# Tuning a nanobody against an AMP-dependent synthetase/ligase domain-containing protein

Target, from Nocardioidaceae: MRSRSVTNVSWDLLDAPVIHGRGEEPVIQAPAGRTWTHARLLEEVAALGGLLHHLGVGPGVPVVVDLAEDHAVEAVVAALATARVGGVVRTDEDPAAPVTVVSGGVDPAPDGRTRLVRTRGGEVVVEPDLDWSVMLRAGRTDPAACEVLEPGAAYSPTRSVVEQAEALAAEPAPYAPEALRRLLQV

Starting nanobody, numbered sequentially: EVQLVESGGGLVQPGGSLRLSCAASGRTFSIKLTGWFRQAPGQEREFVALISSDSRIIDYSDSAKGRFTISRDNAKNTVYLQMNSLKPEDTGVYFCAAATSYVRYWDYWGQGTQVTVSS

Predicted structure:
């Protein structure tokens, strides 16, 4: 009988290192920026995953990630949280996406979709939009487990979960924030 | 609280087999994952295998794949590690661990059981 391994990008990148006792090793590292360990990034990813799951994201469900260049870590967290709950990472508009993650300063014209907004400080997120920081704090009370996915499940329109995991394995941690963002196609 | 007790260790010749048991007691309903780790003298503790409470997640280290099988008996609150084709490098203390969350993972540990593979 074959081993029933978890097919999930978030598992491969974050949970497995933590499980194997390497949780305090850096996964994101920049000379002038904050270092993120596997364990700390996992906490953020699982918290956001819990929120996304509550908002209807599950296997095959798209999430649009449209974050500014200066929100590289946030883009990584959004991509991995989407993958964690089995969602499909999109960067283009997608009317099927129940959630869009954006940087602050967007014009009003919601089409009934939920927007999760990351601000740069001093900005007020107005209902019905959801504030990133508030929602992540709430998500820590119900962090998501990794979804067990079929090997052929989509990570994005152009890559399966297995293909995305292979792309990450080819460039080992730690990563600059922008490099990991590019590897995750966000 | 969760308590874990390992058993089934011993001395075995190379090529032999052993079955380790990890019996859980206390708040066993809170356990999400159970795992096995091992530690040889002078080495860091290393991951061997894990199984989720619903058996949907099973994973092995590279050294365990193909030789070791993890399984569970929920009626007995017990997880097993069947170790076949044992080698001298499998010698060490084997620890059972339980995770009650999917973030921090291993919250509880047993005291360990010795496995010695020697001619």
């Amino acid at each position: 009988m074959r081993s029933r391994s978890v097919t999930n990008v978030s598992w491969d990148l974050l949970d497995a290192p933590v499980i194997h006792g390497r949780g305090e090793e850096p996964v994101i590292q920049a000379p002038a920026g904050r270092t993120w360990t596997h364990a700390r990034l996992l906490e953020e990813v699982a918290a956001l995953g819990g929120l996304l799951h509550h908002l209807g994201v599950g296997p095959g469900v798209p999430v649009v990630v449209d974050l500014a260049e200066d929100h590289a870590v946030e883009a990584v967290v959004a991509a991995l949280a989407t993958a964690r709950v089995g969602g499909v990472v999109r960067t283009d508009e997608d009317p099927a996406a129940p959630v869009t993650v954006v940087s602050g300063g967007v014009d009003p014209a919601p089409d009934g979709r939920t927007r999760l907004v990351r601000t740069r400080g001093g900005e007020v997120v107005v209902e019905p939009d959801l504030d990133w920081s508030v929602m992540l704090r709430a998500g820590r009370t119900d962090p998501a487990a990794c979804e067990v996915l079929e090997p052929g499940a989509a990570y994005s329109p152009t890559r399966s979960v297995v293909e995305q995991a292979e792309a990450l394995a080819a460039e080992p941690a730690p990563y600059a924030p922008e490099a990991l963002r590019r590897l995750l196609q966000v | 609280e969760v308590q874990l007790v390992e058993s089934g260790g011993g001395l075995v010749q190379p090529g032999g087999s052993l079955r380790l048991s990890c019996a859980a007691s206390g708040r066993t309903f809170s356990i999400k994952l159970t795992g096995w780790f091992r530690q040889a003298p002078g080495q860091e503790r290393e991951f061997v295998a894990l199984i989720s409470s619903d058996s949907r997640i099973i994973d092995y280290s590279d050294s365990a794949k193909g030789r070791f099988t993890i399984s569970r008996d929920n009626a007995k609150n017990t997880v097993y590690l069947q170790m076949n084709s044992l080698k001298p490098e499998d010698t060490g203390v084997y620890f059972c661990a339980a995770a009650t969350s999917y973030v921090r993972y291993w919250d509880y540990w047993g005291q360990g059981t010795q496995v010695t593979v020697s001619s």

All structures and binding effects here are computed predictions, not measurements.

## Round 1: Tyr105Ile

The binder's CDR3 residue Tyr105 hydrogen-bonds to target Asp15 and rests against Val18 and Ile19. Which way does Tyr105Ile move binding relative to the starting design, our first reference?

Prediction: Sharply downward. Isoleucine keeps Val18 and Ile19 but loses Asp15, probably because it lacks tyrosine's reach and hydroxyl.

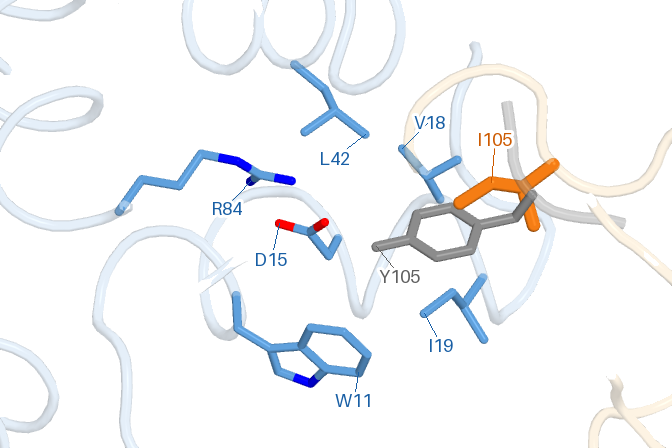
Tyr105Ile near Asp15, Val18 and Ile19, with the old side chain gray, the new one orange and target residues blue. Each close-up shows one of several predicted models, with close polar atoms joined by dashes; the text counts only contacts that most of the models share.

## Round 2: Ile58Trp

In CDR2, Ile58 makes a backbone hydrogen bond with target Ser5. What would you anticipate from Ile58Trp?

Prediction: An improvement, and a new reference. Tryptophan keeps that bond and lies along target Ser3, Arg4 and Ser5, while binder Arg56 and Tyr60 gain backbone hydrogen bonds to this stretch. The broad ring likely steadies the pairing of the chains.

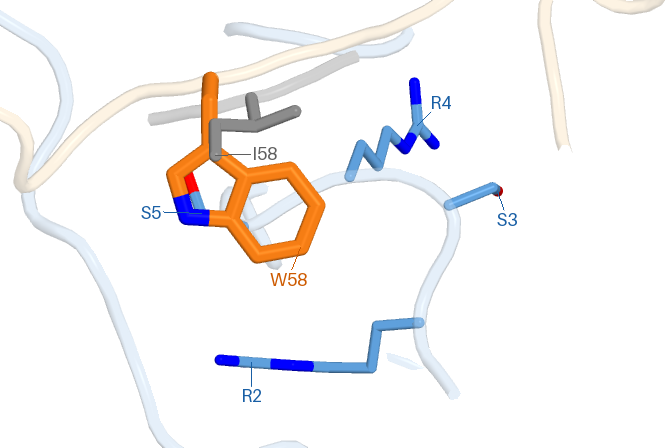
Ile58Trp beside target Arg2 through Ser5.

## Round 3: Asp59Met

Next door, Asp59 touches target Arg4. Should Asp59Met bind better or worse than the reference?

Prediction: Better, so it carries forward. Methionine retains Arg4 and also reaches target Trp11 and Ile19, a greasy patch that plausibly prefers a flexible, nonpolar chain to a carboxylate.

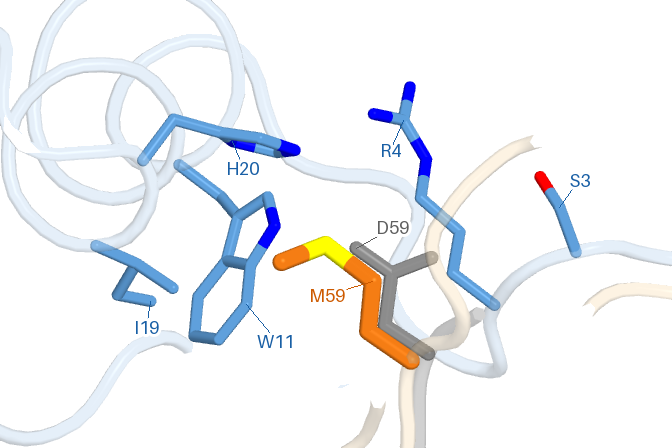
Asp59Met with target Arg4, Trp11 and Ile19.

## Round 4: Arg104Met

Arg104, in CDR3, has no lasting contact with the target. Is Arg104Met expected to improve on the reference?

Prediction: No, it is roughly equal and is not kept. Methionine meets target Trp11, Asp15 and Ile19, and binder Tyr102 picks up target Ala144. Extra contacts evidently do not guarantee a gain.

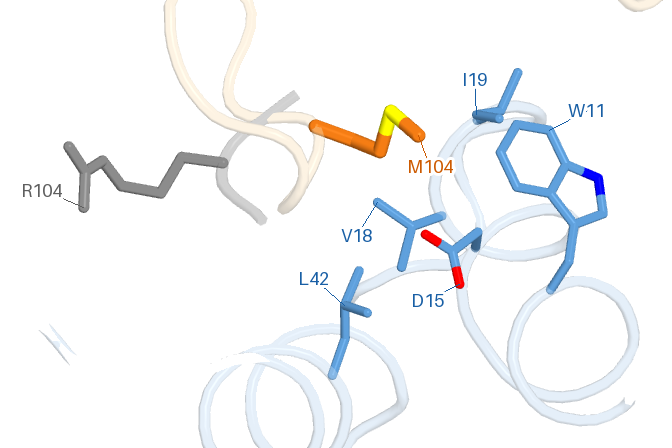
Arg104Met with target Trp11, Asp15 and Ile19.

## Round 5: Tyr102His

CDR3's Tyr102 sits against target Ala145 and has a backbone hydrogen bond to Arg84. Is the effect of Tyr102His on affinity positive, negative or null?

Prediction: Strongly negative. Histidine finds no steady partner, the pose shifts, and binder Leu50 and Arg56 lose contacts too. The larger tyrosine ring may help seat the whole nanobody.

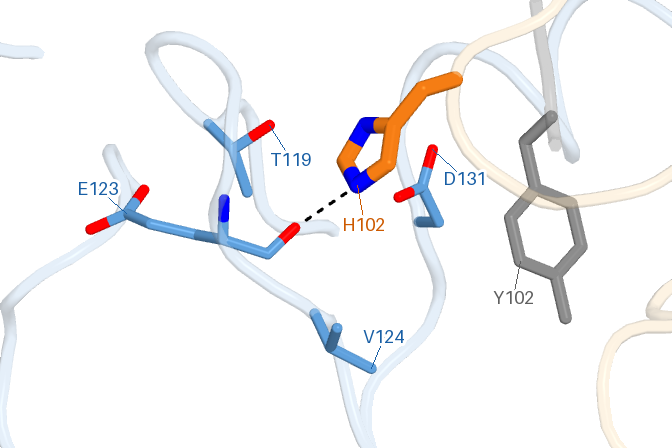
Tyr102His in overlaid models, with target Thr119, Glu123, Val124 and Asp131.

## Round 6: Trp58Ile and Tyr105Pro

Trp58 covers target Arg2 through Ser5, while Tyr105 engages Asp15, Val18 and Ile19. Does replacing both improve on the reference?

Prediction: No, it is a large step backward, with no reliable binding pose. Removing two aromatic anchors is the likely cause, though their shares cannot be separated.

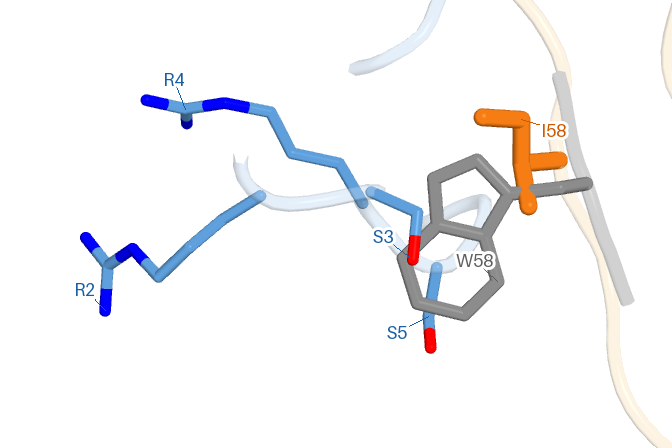
Trp58Ile beside target Arg2 through Ser5.

## Round 7: Leu50Ile and Tyr105Ser

Leu50, in CDR2, touches target Trp11 and Ile19, and Tyr105 also leans on Ile19. In which direction does this pair take binding?

Prediction: Steeply downward, and the nanobody cannot be placed with confidence. Serine's hydroxyl is probably too close to the backbone to stand in for tyrosine's, but Leu50Ile may contribute too.

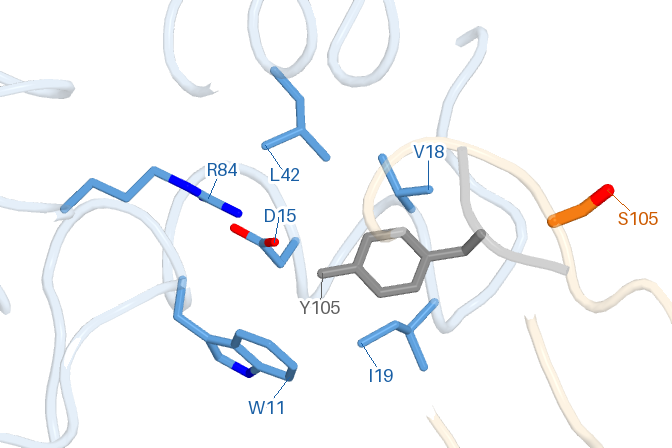
Tyr105Ser near target Asp15, Val18 and Ile19.

## Round 8: Tyr102Ala and Val103Arg

Tyr102 contacts target Arg84 and Ala145, and its neighbor Val103 touches Glu43. What would you expect from mutating them together?

Prediction: A major decline, with no dependable pose. Arginine might seem a natural partner for Glu43, but its bulk, the missing ring or both could unseat CDR3.

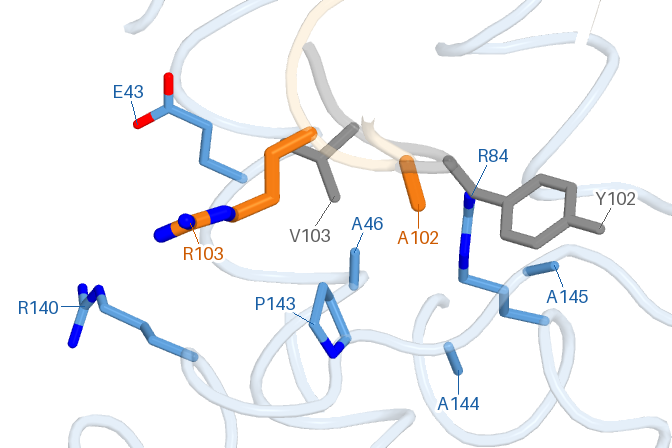
Tyr102Ala and Val103Arg near target Glu43, Arg84 and Ala145.

## Round 9: Arg56Met and Met59Leu

CDR2's Arg56 forms a salt bridge with target Glu147, touches Val148 and has a backbone hydrogen bond to Ser5. Met59 spans Arg4, Trp11 and Ile19. Is this variant a better or worse candidate to order?

Prediction: Much worse, and no convincing complex emerges. Methionine cannot form the salt bridge and leucine has less reach, so either mutation could be responsible.

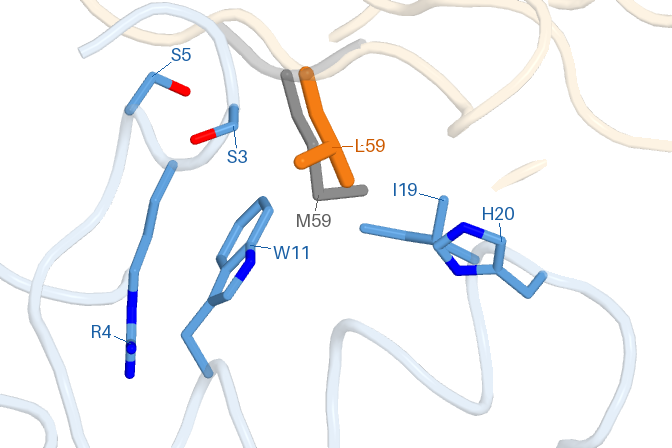
Met59Leu with target Arg4, Trp11 and Ile19.

## Round 10: Tyr102Asn

We return to Tyr102, by target Arg84 and Ala145. Is Tyr102Asn modelled as an improvement?

Prediction: No, it falls far behind. The nanobody adopts a different pose, where asparagine only grazes target Glu123. As with histidine, a smaller polar side chain seems unable to hold the loop in place.

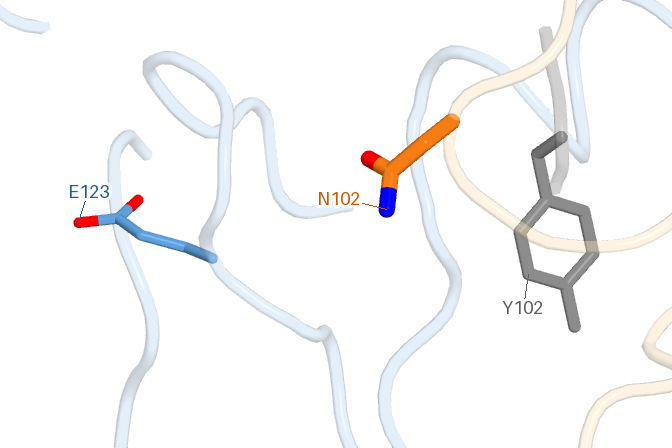
Tyr102Asn in overlaid models, with target Glu123.

## Round 11: Met59Ile and Tyr105Val

Met59 and Tyr105 share target Ile19, with the former also touching Arg4 and Trp11, and the latter Asp15 and Val18. How does this pair affect affinity?

Prediction: Very negatively, leaving the pose uncertain. Both replacements are short and branch near the backbone, so either may fall short of the target surface.

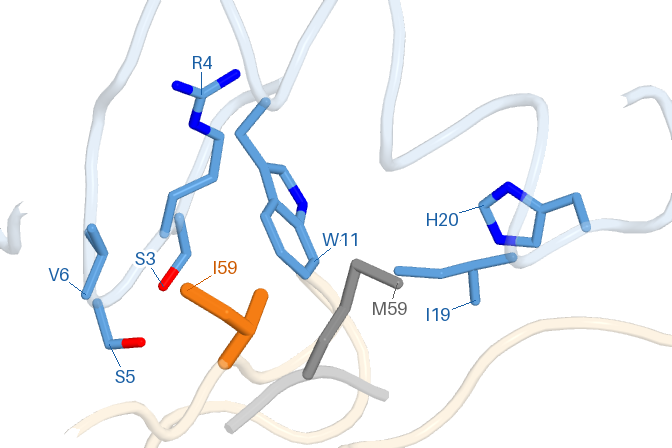
Met59Ile with target Arg4, Trp11 and Ile19.

## Round 12: Trp58Met

Trp58 lines target Arg2 through Ser5 and hydrogen-bonds to Ser5 through the backbone. Is Trp58Met an advance on the reference?

Prediction: No, it is a big setback, without a trustworthy pose. Being hydrophobic appears insufficient here, and tryptophan's flat, rigid face probably matters.

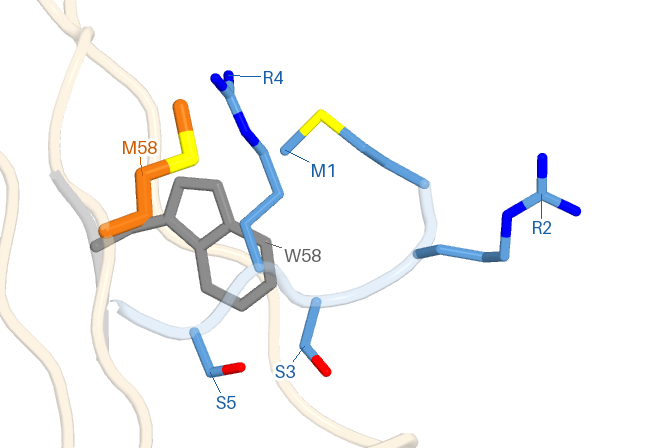
Trp58Met beside target Met1 through Ser5.

## Round 13: Tyr105Phe

This mutation removes only the hydroxyl through which Tyr105 bonds to target Asp15. Does binding go up, go down or stay level?

Prediction: Down, though not drastically. Phenylalanine keeps Val18 and Ile19 but loses Asp15, and binder Tyr102 loses its bond to target Arg84. Alongside the steeper drop with isoleucine, this suggests that ring and hydroxyl both contribute.

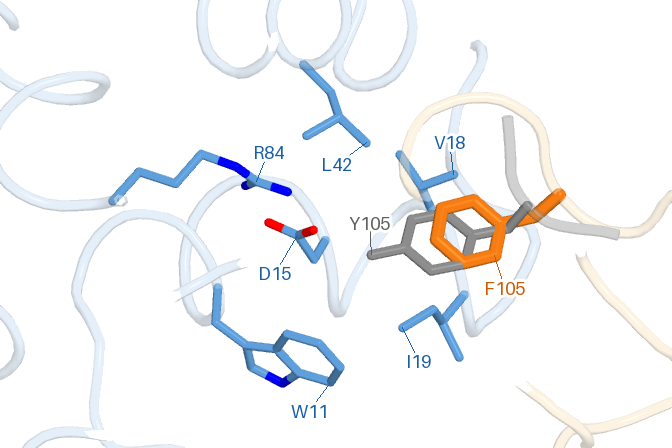
Tyr105Phe near target Asp15, Val18, Ile19 and Arg84.

## Round 14: Val103Thr

Val103 rests against target Glu43. What outcome would you anticipate for Val103Thr?

Prediction: Essentially no change, so valine stays. Threonine touches target Leu42, Glu43 and Pro143. Its shape resembles valine's, and this partly polar spot seems to accept either.

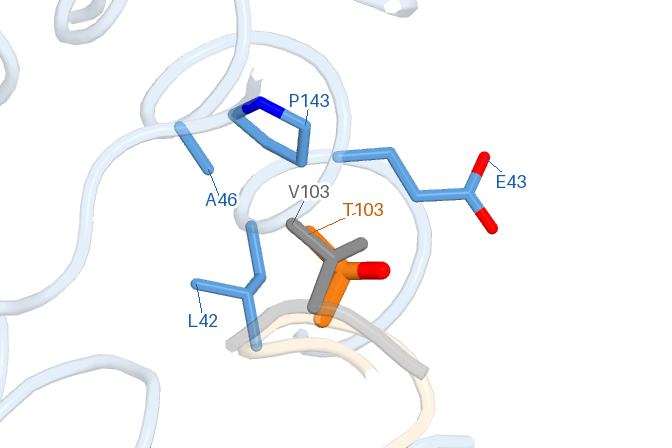
Val103Thr among target Leu42, Glu43 and Pro143.

## Round 15: Ile57Met and Trp58Thr

In CDR2, Ile57 contacts target Val6 and Trp11, while Trp58 follows Arg2 through Ser5. Should the double mutant bind better or worse?

Prediction: Far worse. Met57 keeps the same partners, but Thr58 offers only a hydrogen bond to the backbone of target Arg4. Binder Arg56 lets go of Ser5 and Val148, and Met59 of Arg4. The lost ring is the likelier cause, although this pair cannot establish that.

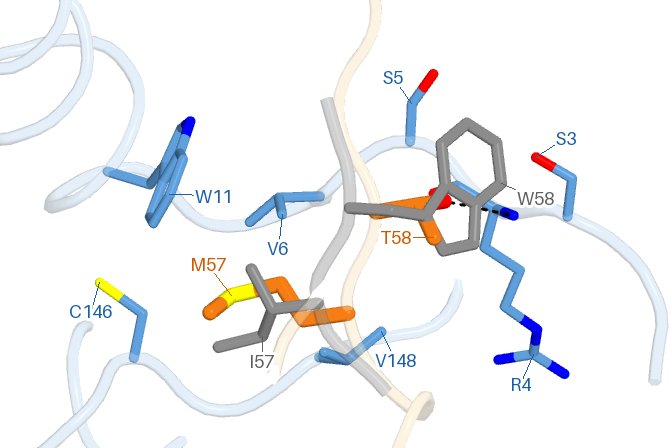
Ile57Met and Trp58Thr near target Arg4, Ser5, Val6 and Trp11.

## Round 16: Leu33Ile and Arg104Met

Neither Leu33, in CDR1, nor Arg104 touches the target consistently. Is this combination expected to beat the reference?

Prediction: Yes, it improves, and both mutations join the reference. Met104 nestles against target Trp11 and Ile19, and binder Tyr102 gains Ala144, while Leu50 loses Trp11 and Tyr105 loses Asp15.

Ile33 makes no steady contact, so the contacts do not explain the gain. Since Arg104Met alone was neutral, Ile33 may help indirectly, perhaps by adjusting loop packing.

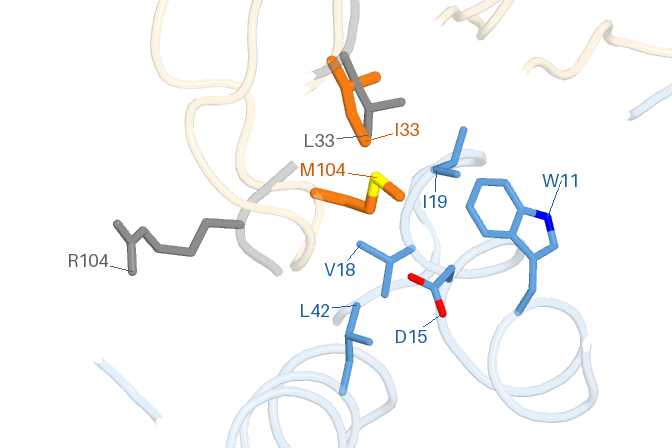
Leu33Ile and Arg104Met, with target Trp11, Asp15 and Ile19.

## Round 17: Trp58Thr

Trp58 still runs along target Arg2 through Ser5. Is the effect of Trp58Thr alone positive, negative or null?

Prediction: Heavily negative, with no well-defined pose. Backbone hydrogen bonds are available to threonine too, so the pairing apparently needs the large ring's support.

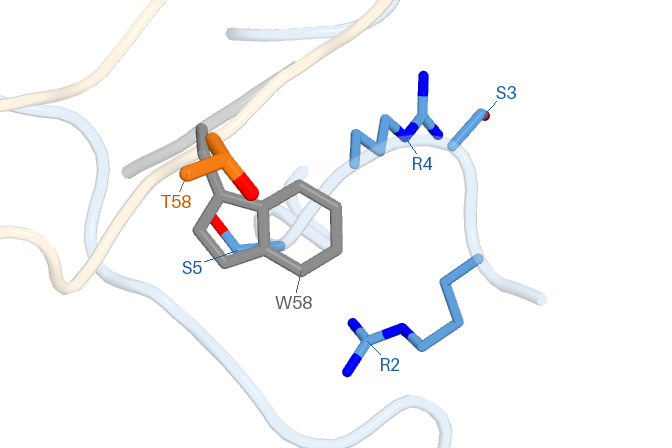
Trp58Thr in overlaid models, beside target Arg2 through Ser5.

## Round 18: Met59Ile

Met59 reaches target Arg4, Trp11 and Ile19. Is Met59Ile by itself an improvement?

Prediction: No, it is a long step backward. Isoleucine keeps Arg4 and Trp11 but misses Ile19, and binder Met104 loses Trp11. Methionine's longer, unbranched chain likely fits this patch better.

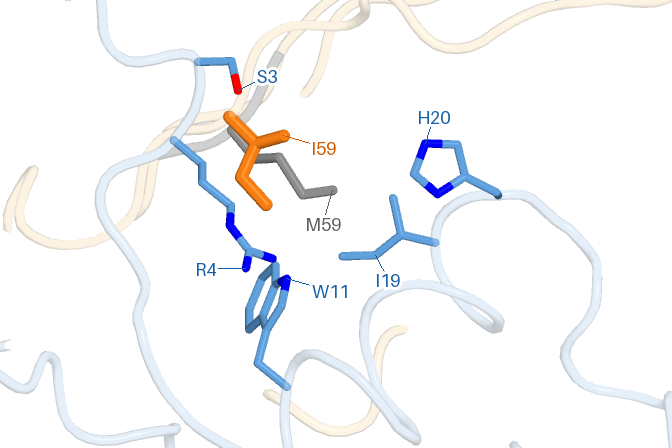
Met59Ile with target Arg4, Trp11 and Ile19.

## What this target wants

The best design comes from round 16 and carries Leu33Ile, Ile58Trp, Asp59Met and Arg104Met. It is predicted to bind far better than the start, with a confidently modelled interface.

Final sequence: EVQLVESGGGLVQPGGSLRLSCAASGRTFSIKITGWFRQAPGQEREFVALISSDSRIWMYSDSAKGRFTISRDNAKNTVYLQMNSLKPEDTGVYFCAAATSYVMYWDYWGQGTQVTVSS

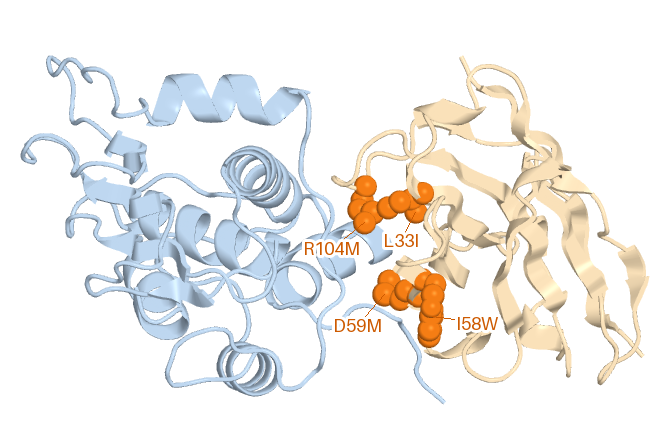
The final complex, with the target pale blue, the binder pale orange and side chains that differ from the start as orange spheres.

The predictions favor a binder that pairs its backbone with target Ser3 and Ser5 through Arg56, Trp58 and Tyr60. Tryptophan is the preferred side chain at 58, and Arg56 adds a salt bridge to target Glu147.

Around target Trp11 and Ile19, they favor nonpolar cover from binder Phe47, Leu50, Ile57, Met59 and Met104. Position 59 does best with methionine's reach, while Met104 brings a gain only in company with Ile33.

In CDR3, the models prefer tyrosine at both 102 and 105. Tyr102 sits by target Arg84, Ala144 and Ala145. Tyr105 ends up hydrogen-bonded to target Glu43 instead of Asp15, so its polar partner can vary. Position 103 accepts valine or threonine.

Above all, the predictions argue against shrinking the aromatic side chains at 58, 102 and 105, removing the hydroxyl at 105, or putting a short, branched residue at 59.